The target was a SnoaL-like domain-containing protein from leotiomyceta.

Target sequence, possibly a single domain of the protein: MGSAHPPKEDSIVAFEQVLPELKKTLVHLRHDYNKHEPEYFAAVENLSDHDLVGFSADNFESVRAATSAYGIHLFGKLRIPAMSDPSGPAYVHFRIFIGGGDEPPKLHCIHTEERDDPSGGKTYKAIFTKDDELEWFDT

Starting binder sequence: SDEDYMDFVREILETWVENMKKLRDPEERRRAIDFMEDFLRRYYRRHPNVSEEGKKLYEDALKIVKSYQ

This is the structural model for those sequences.
Amino acid sequence: MGSAHPPKEDSIVAFEQVLPELKKTLVHLRHDYNKHEPEYFAAVENLSDHDLVGFSADNFESVRAATSAYGIHLFGKLRIPAMSDPSGPAYVHFRIFIGGGDEPPKLHCIHTEERDDPSGGKTYKAIFTKDDELEWFDT
Amino acid sequence: SDEDYMDFVREILETWVENMKKLRDPEERRRAIDFMEDFLRRYYRRHPNVSEEGKKLYEDALKIVKSYQ
């Protein structure tokens, strides 16, 4: 993967093209996870759907690029403006696929993370902090 | 901008070269070469105001990708 940096012209254009789907997917994802795995979205449980997706390109703060045999992958860090403390959980990580030809960029996924805790348990989150780095994720 | 064009080409090429080191399947390797050639040509075509430096970068990037054929 490339180094993390502020998004530039091409990443912003790709983001704006997927933005309606990103908002819709994030709302549906929280709803579905809250049925059986509410820990993932616990940090934003008190936000309305409107406040959850109140972001724009101005909130797309960081991107990392990678390639596969099939195309370009953009991994992005997106701030939720309604989360007033940016040092706490306030960020969504997402992935865009650019397959080439005349095909528009596609939202690949919004990251949900299960990670082993040093204490022996697990952590589950979909809302990250400013200091959480963009890593490769499949889901 | 011309700087944004060149930066993206450099970044994508760098990640592509690193990925080619990992790809073992001949079909995936051929797909990666075909994709990168097509991307470089189409991306250059979208930027008709690219500088002489940007044009040189494009030509050098294509030469690198073709060296994997």
């Amino acid at each position: 993967m490339g180094s993390a940096h502020p998004p530039k012209e091409d990443s912003i254009v790709a983001f704006e093209q997927v933005l309606p789907e990103l908002k819709k997917t994030l709302v549906h994802l929280r709803h579905d996870y809250n049925k059986h795995e509410p820990e993932y979205f616990a940090a934003v449980e008190n936000l309305s759907d409107h406040d959850l997706v109140g972001f724009s390109a101005d909130n797309f703060e960081s991107v990392r690029a990678a390639t596969s045999a099939y195309g370009i992958h953009l991994f992005g860090k997106l701030r939720i403006p309604a989360m007033s403390d940016p040092s706490g959980p306030a960020y969504v990580h997402f992935r865009i696929f650019i397959g080439g030809g005349d095909e528009p960029p596609k939202l690949h996924c919004i990251h949900t993370e299960e990670r082993d805790d040093p204490s022996g348990g697990k952590t589950y989150k979909a809302i990250f902090t400013k200091d959480d780095e963009l890593e490769w994720f499949d889901t | 901008s011309d700087e944004d064009y060149m930066d993206f080409v450099r970044e994508i090429l760098e990640t592509w070269v690193e990925n080619m080191k990992k790809l073992r399947d001949p079909e995936e390797r051929r797909r990666a070469i075909d994709f990168m050639e097509d991307f470089l040509r189409r991306y250059y075509r979208r930027h008709p105001n690219v500088s002489e430096e940007g044009k040189k970068l494009y030509e050098d990037a294509l030469k690198i990708v073709k060296s994997y054929q």

All structures and binding outcomes described here were predicted by computation, and none was measured in an experiment.

## Step 1: Thr15 to Ser

Changing Thr15 to Ser, in the binder's first helix, made it bind the target worse in the prediction. Threonine had packed against target Met1 and Ala66, with its backbone hydrogen-bonded to target Thr67. Serine, which lacks threonine's methyl group, added a hydrogen bond to the Thr67 backbone but lost Met1. The new bond may not have repaid the lost packing. The starting design remained the parent sequence, the best so far and the basis for the next substitution.

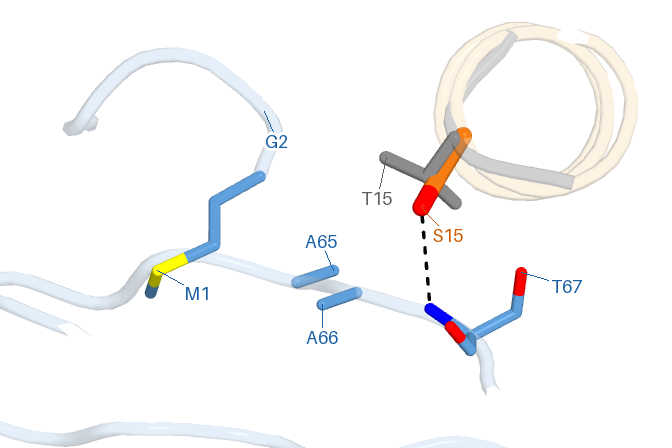
Thr15 to Ser, with the old side chain in gray, the new one in orange, and target residues including Met1, Ala66 and Thr67 in blue. These views use one predicted model apiece and draw its polar contacts as dashes; only those that persist from model to model count as bonds in the text.

## Step 2: Ile12 to Leu

The Ile12 to Leu variant's predicted affinity seemed about the same as that of the parent sequence. Both isomers reached from the first helix to target Ile72, suggesting that either hydrophobic shape could serve. The backbone hydrogen bond from binder Thr15 to target Thr67 disappeared without evident cost. Leucine was not carried forward.

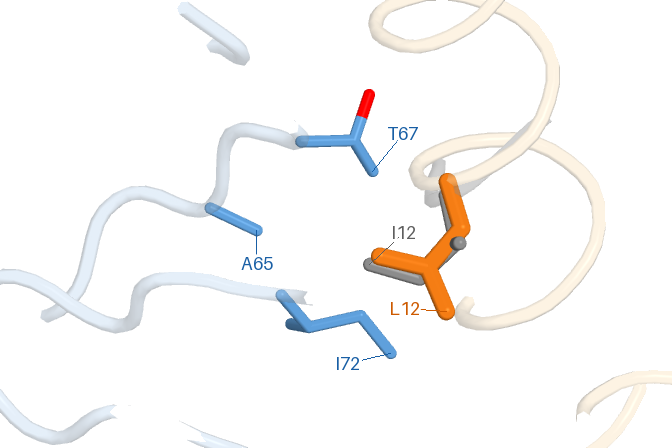
Ile12 to Leu, with target Ala65, Thr67 and Ile72.

## Step 3: Arg42 to Gln

The modeled complex suggested that Arg42 to Gln, in the binder's second helix, left binding much as it was. Arginine had formed a salt bridge with target Asp102 and a hydrogen bond to the backbone of target Gly101. Neutral glutamine only rested against Gly101, and binder Asp38 also lost its bond to that backbone. These polar contacts apparently added little, perhaps because water competes for such partners. The parent sequence kept arginine.

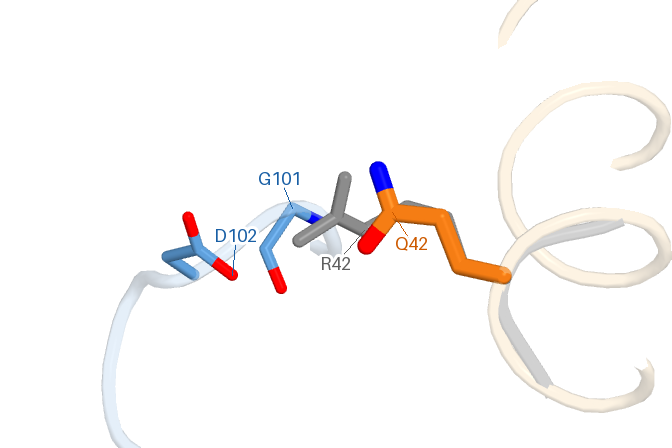
Arg42 to Gln, with target Gly101 and Asp102.

## Step 4: Leu23 to Lys

Computationally, the binder carrying Leu23 to Lys bound less favorably than the parent sequence. This loop position touched target Ala69 with either side chain, and binder Asn19 even gained a hydrogen bond to the backbone of target Thr67. The contacts therefore did not explain the decline, although a charged residue may be a poorer neighbor for alanine's methyl group. Leucine stayed.

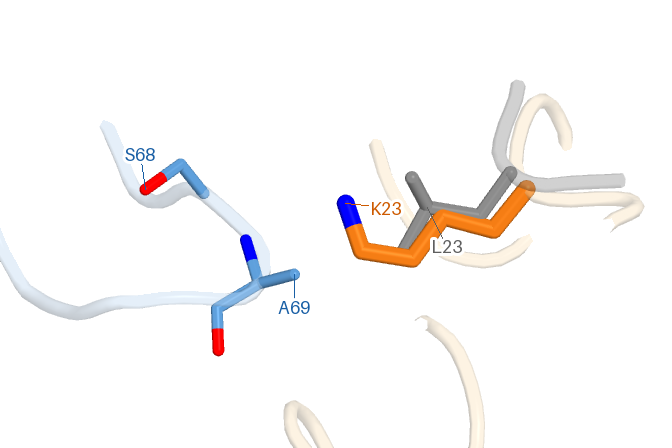
Leu23 to Lys, with target Ser68 and Ala69.

## Step 5: Arg46 to Lys

Predicted binding after Arg46 to Lys was essentially unchanged. Neither side chain made a lasting contact with the target from this spot in the second helix, and both carry a positive charge, so there was probably little to disturb. The substitution was not kept.

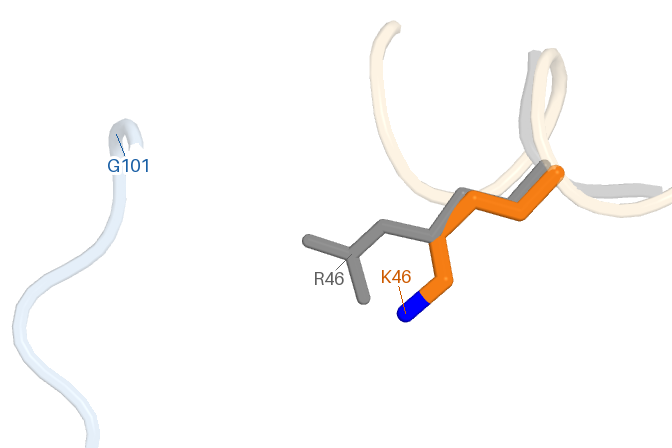
Arg46 to Lys, with target Gly101.

## Step 6: Ile12 to Val

Changing Ile12 to Val made no appreciable difference to modeled binding. Valine is one carbon smaller than isoleucine, yet it still met target Ile72. Together with the leucine result, this suggested that the position tolerated modest differences in aliphatic size and branching. The parent sequence retained isoleucine.

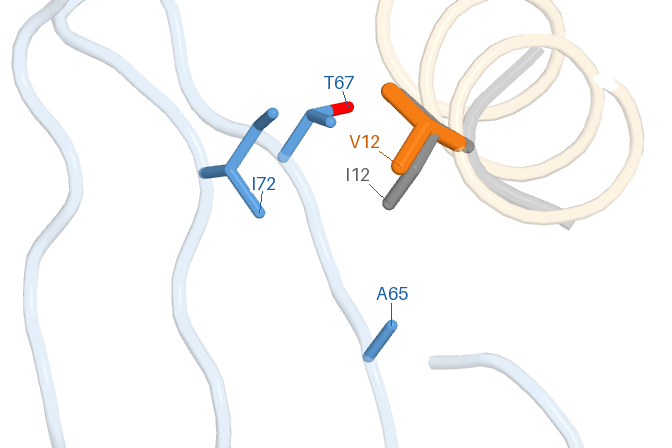
Ile12 to Val, with target Ala65, Thr67 and Ile72.

## Step 7: Ala32 to Phe

The Ala32 to Phe variant's predicted affinity appeared far lower than that of the parent sequence. Alanine, in the second helix, had sat against Ala69 in a target loop. With phenylalanine, the binder could not be placed reliably on the target, so there were no new contacts to interpret. A plausible reading was that the ring did not fit where a methyl group had. The substitution was discarded.

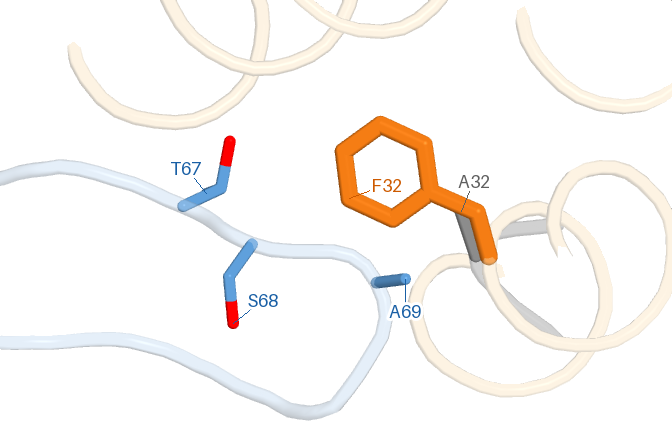
Ala32 to Phe, with target Thr67, Ser68 and Ala69.

## Step 8: Thr15 to Glu

The modeled complex suggested that Thr15 to Glu neither tightened nor loosened binding appreciably. Glutamate preserved the contacts with target Met1, Ala66 and Thr67, reached target Gly2, and hydrogen-bonded to the backbone of Met1 and Gly2. Meanwhile, binder Trp16 stopped packing against Thr67. That loss may have offset the gains, or bonds to a potentially mobile chain end may have been worth little. Threonine remained.

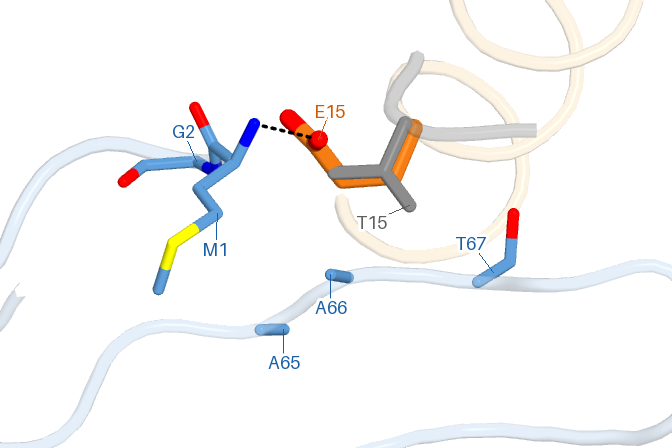
Thr15 to Glu, with target Met1, Gly2, Ala66 and Thr67.

## Step 9: Glu11 to Arg

In the calculations, the binder carrying Glu11 to Arg bound less well than the parent sequence. From the first helix, both residues hydrogen-bonded to target His5, but arginine gave up packing against target Ala65 and brought a positive charge near target Lys8. Repulsion and lost packing probably outweighed new contacts from binder Asp4 to the target Glu9 backbone and from binder Asp7 to Lys8. Glutamate was retained.

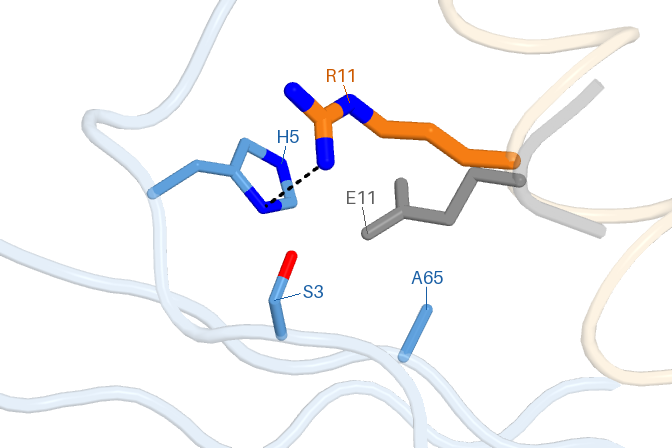
Glu11 to Arg, with target Ser3, His5 and Ala65.

## Step 10: Asp7 to Ser

After Asp7 to Ser, binding to the target was predicted to stay about level. This first-helix position exchanged a salt bridge with target Lys8 for a hydrogen bond to the same residue. A neutral polar partner thus seemed sufficient for the lysine, but it offered no advantage, and the parent sequence stood.

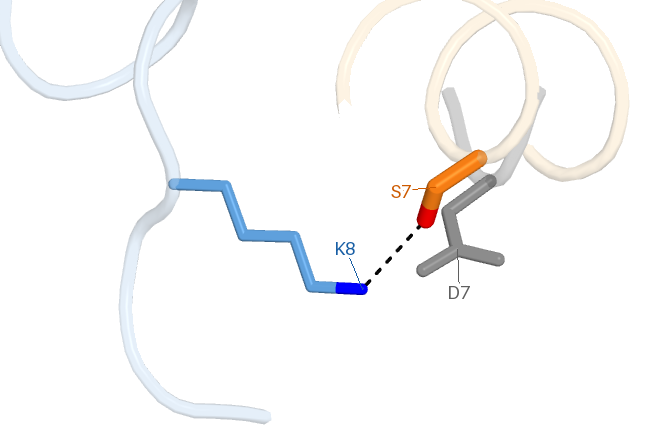
Asp7 to Ser, with target Lys8.

## Step 11: Thr15 to His

Changing Thr15 to His made the binder's predicted binding far worse. Histidine packed against target Met1, Ala66 and Thr67 and hydrogen-bonded to Met1 and Thr67. Elsewhere, binder Ile12 gained contact with Thr67, while binder Phe8 lost target Asp10. The local contacts did not explain so large a drop, although the rigid ring may have shifted the helix in a way that flexible glutamate had not. Histidine was dropped.

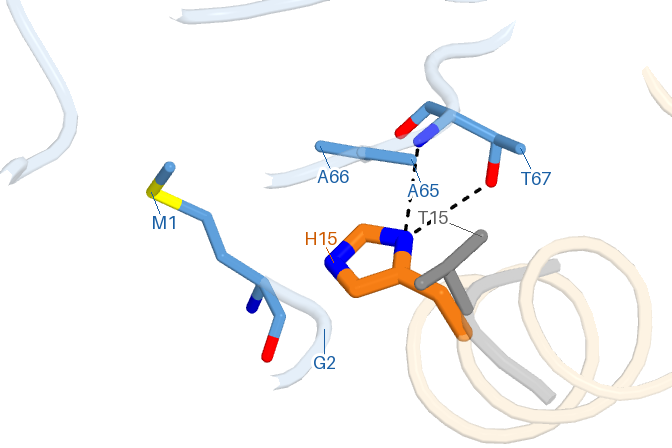
Thr15 to His, with target Met1, Ala66 and Thr67.

## Step 12: Ala32 to Arg

For the Ala32 to Arg variant, computed affinity fell far below that of the parent sequence. Arginine lay against target Ser68 and Ala69, and binder Asn19 gained hydrogen bonds to target Thr67, but binder Thr15 and Trp16 lost their backbone bonds to that strand residue. Since phenylalanine had also fared badly here, size was the likely common cause, with bulk prying the binder from its seat. Alanine stayed.

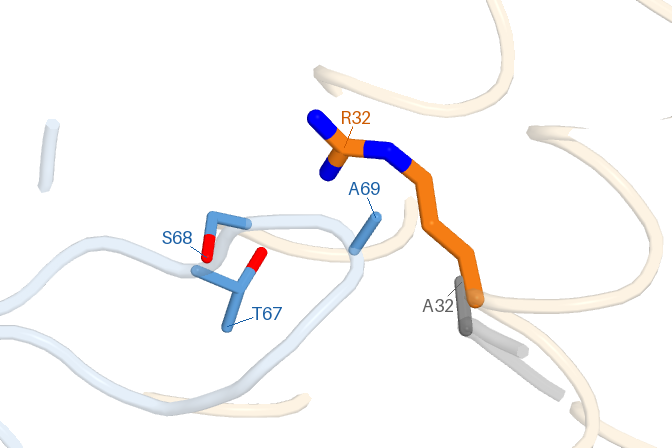
Ala32 to Arg, with target Thr67, Ser68 and Ala69.

## Step 13: Phe35 to Gln

The modeled complex suggested that Phe35 to Gln greatly loosened binding. From the second helix, the ring had covered target Gly71, Ile72, Gly99 and Gly100, whereas glutamine touched only target Tyr70. Glycines leave the backbone accessible, which probably suited a flat aromatic face. Binder Arg31 and Arg42 picked up some packing, but Arg42 lost its salt bridge to target Asp102, and binder Phe8 left target Asp10. The parent sequence kept phenylalanine.

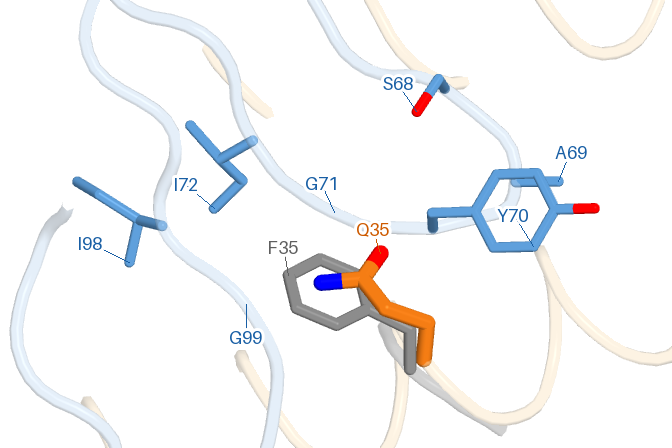
Phe35 to Gln, with target residues including Tyr70, Gly71, Ile72 and Gly99.

## Step 14: Met36 to Thr

Computationally, the binder carrying Met36 to Thr compared unfavorably with the parent sequence. Methionine had only grazed target Thr67, and threonine made no persistent target contact. Binder Ile12 gained packing against Thr67, while binder Arg42 lost its bond to the target Gly101 backbone. These shifts explained little. Threonine, being branched close to the backbone, may instead have unsettled the second helix. It was not adopted.

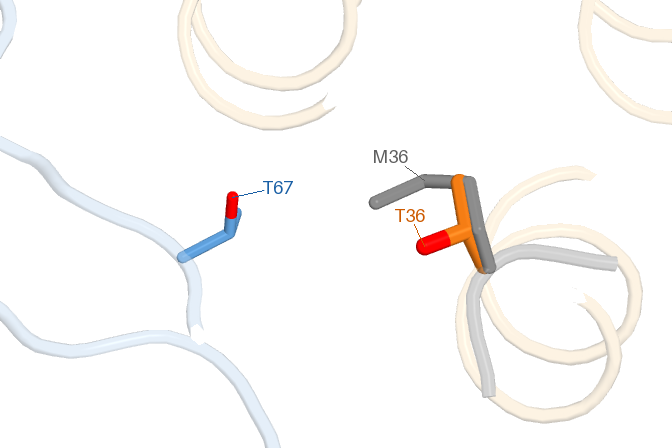
Met36 to Thr, with target Thr67.

## Step 15: Phe39 to Trp

Predicted binding after Phe39 to Trp improved. Both rings reached from the second helix to target Ile72, and binder Arg42 lost its hydrogen bond to the target Gly101 backbone, so no new partner accounted for the gain. The larger indole may have covered the hydrophobic isoleucine more fully. This variant became the parent sequence.

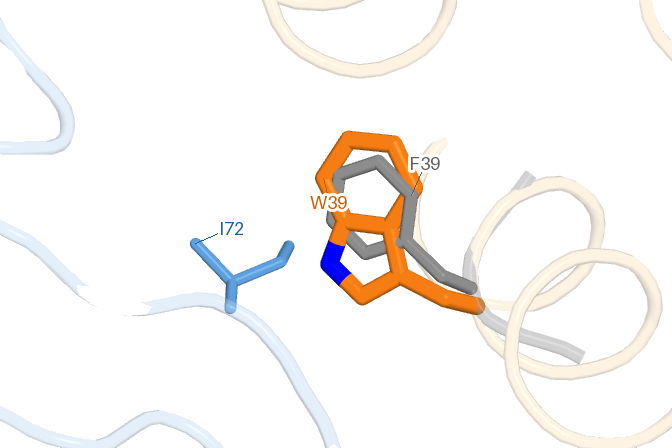
Phe39 to Trp, with target Ile72.

## Step 16: Tyr43 to Phe

Changing Tyr43 to Phe left modeled binding about equal to that of the new parent sequence. Without its hydroxyl, this second-helix residue still lay against target Asp10 but no longer hydrogen-bonded to it. Binder Asp4 and Arg42 gained bonds to the backbones of target Glu9 and Gly99, respectively, and binder Phe8 reached target Leu74, while Arg42 lost its salt bridge to target Asp102. Either the hydroxyl mattered little or these changes balanced out. Phenylalanine was not carried forward.

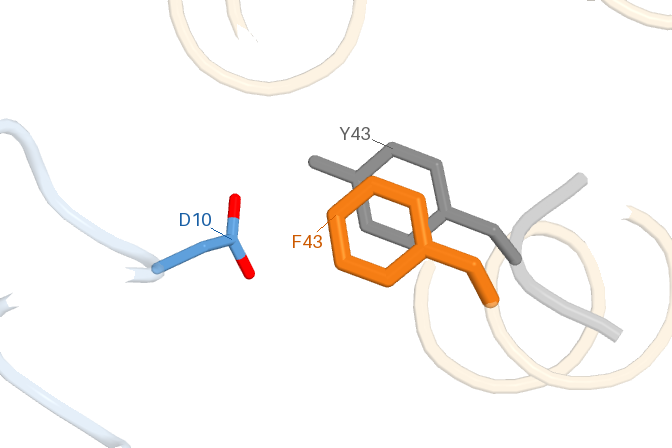
Tyr43 to Phe, with target Asp10.

## Step 17: Tyr43 to Arg

The Tyr43 to Arg variant's predicted affinity appeared higher than that of the parent sequence. Arginine replaced tyrosine's hydrogen bond and packing at target Asp10 with a salt bridge, and binder Phe35 added contact with target Tyr70. The gains at binder Asp4 and Phe8 and the loss of the Arg42 salt bridge recurred from the previous step, where they had brought no net benefit. Charge pairing with Asp10 was therefore the likelier explanation. Arginine was kept.

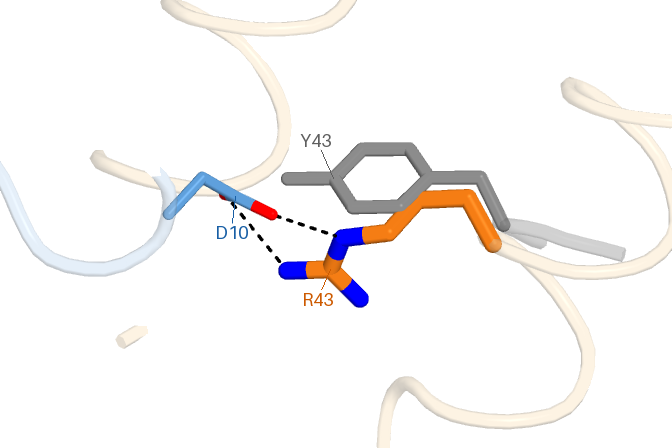
Tyr43 to Arg, with target Asp10.

## The resulting design

The best design combined Phe39 to Trp with Tyr43 to Arg. It was predicted to bind far better than the starting design, and its interface was modeled with confidence. In that complex, binder Arg46, initially without a stable partner, formed the salt bridge to target Asp102.

Final binder sequence: SDEDYMDFVREILETWVENMKKLRDPEERRRAIDFMEDWLRRRYRRHPNVSEEGKKLYEDALKIVKSYQ

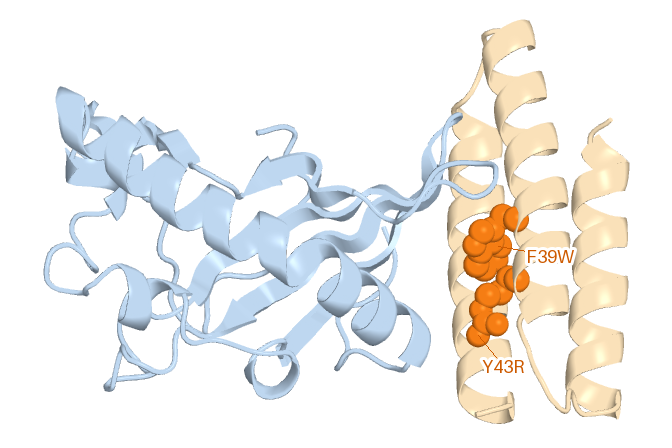
The whole final complex, with the target in pale blue, the binder in pale orange, and binder Trp39 and Arg43 as orange spheres.

## What the target wants from a binder

The predictions favored an interface built around target Ile72 and the nearby glycines. On the binder, that meant an aromatic ring at position 35, tryptophan over phenylalanine at 39, and an aliphatic residue at 12, where isoleucine, leucine and valine served alike. Beside target Ala69, they favored a small alanine at binder position 32 and leucine over lysine at 23. Threonine or glutamate suited binder position 15, where the backbone, along with that of Trp16, bonded to target Thr67.

Charge mattered selectively. The predictions favored arginine at binder position 43, opposite target Asp10, and glutamate over arginine at 11, near target His5 and Lys8. The salt bridges from binder positions 7 and 42 appeared dispensable.

The choices most worth avoiding, by these predictions, were bulk at binder position 32, histidine at 15 and glutamine in place of the ring at 35. Serine at 15 and threonine in place of Met36 carried smaller but clear predicted costs.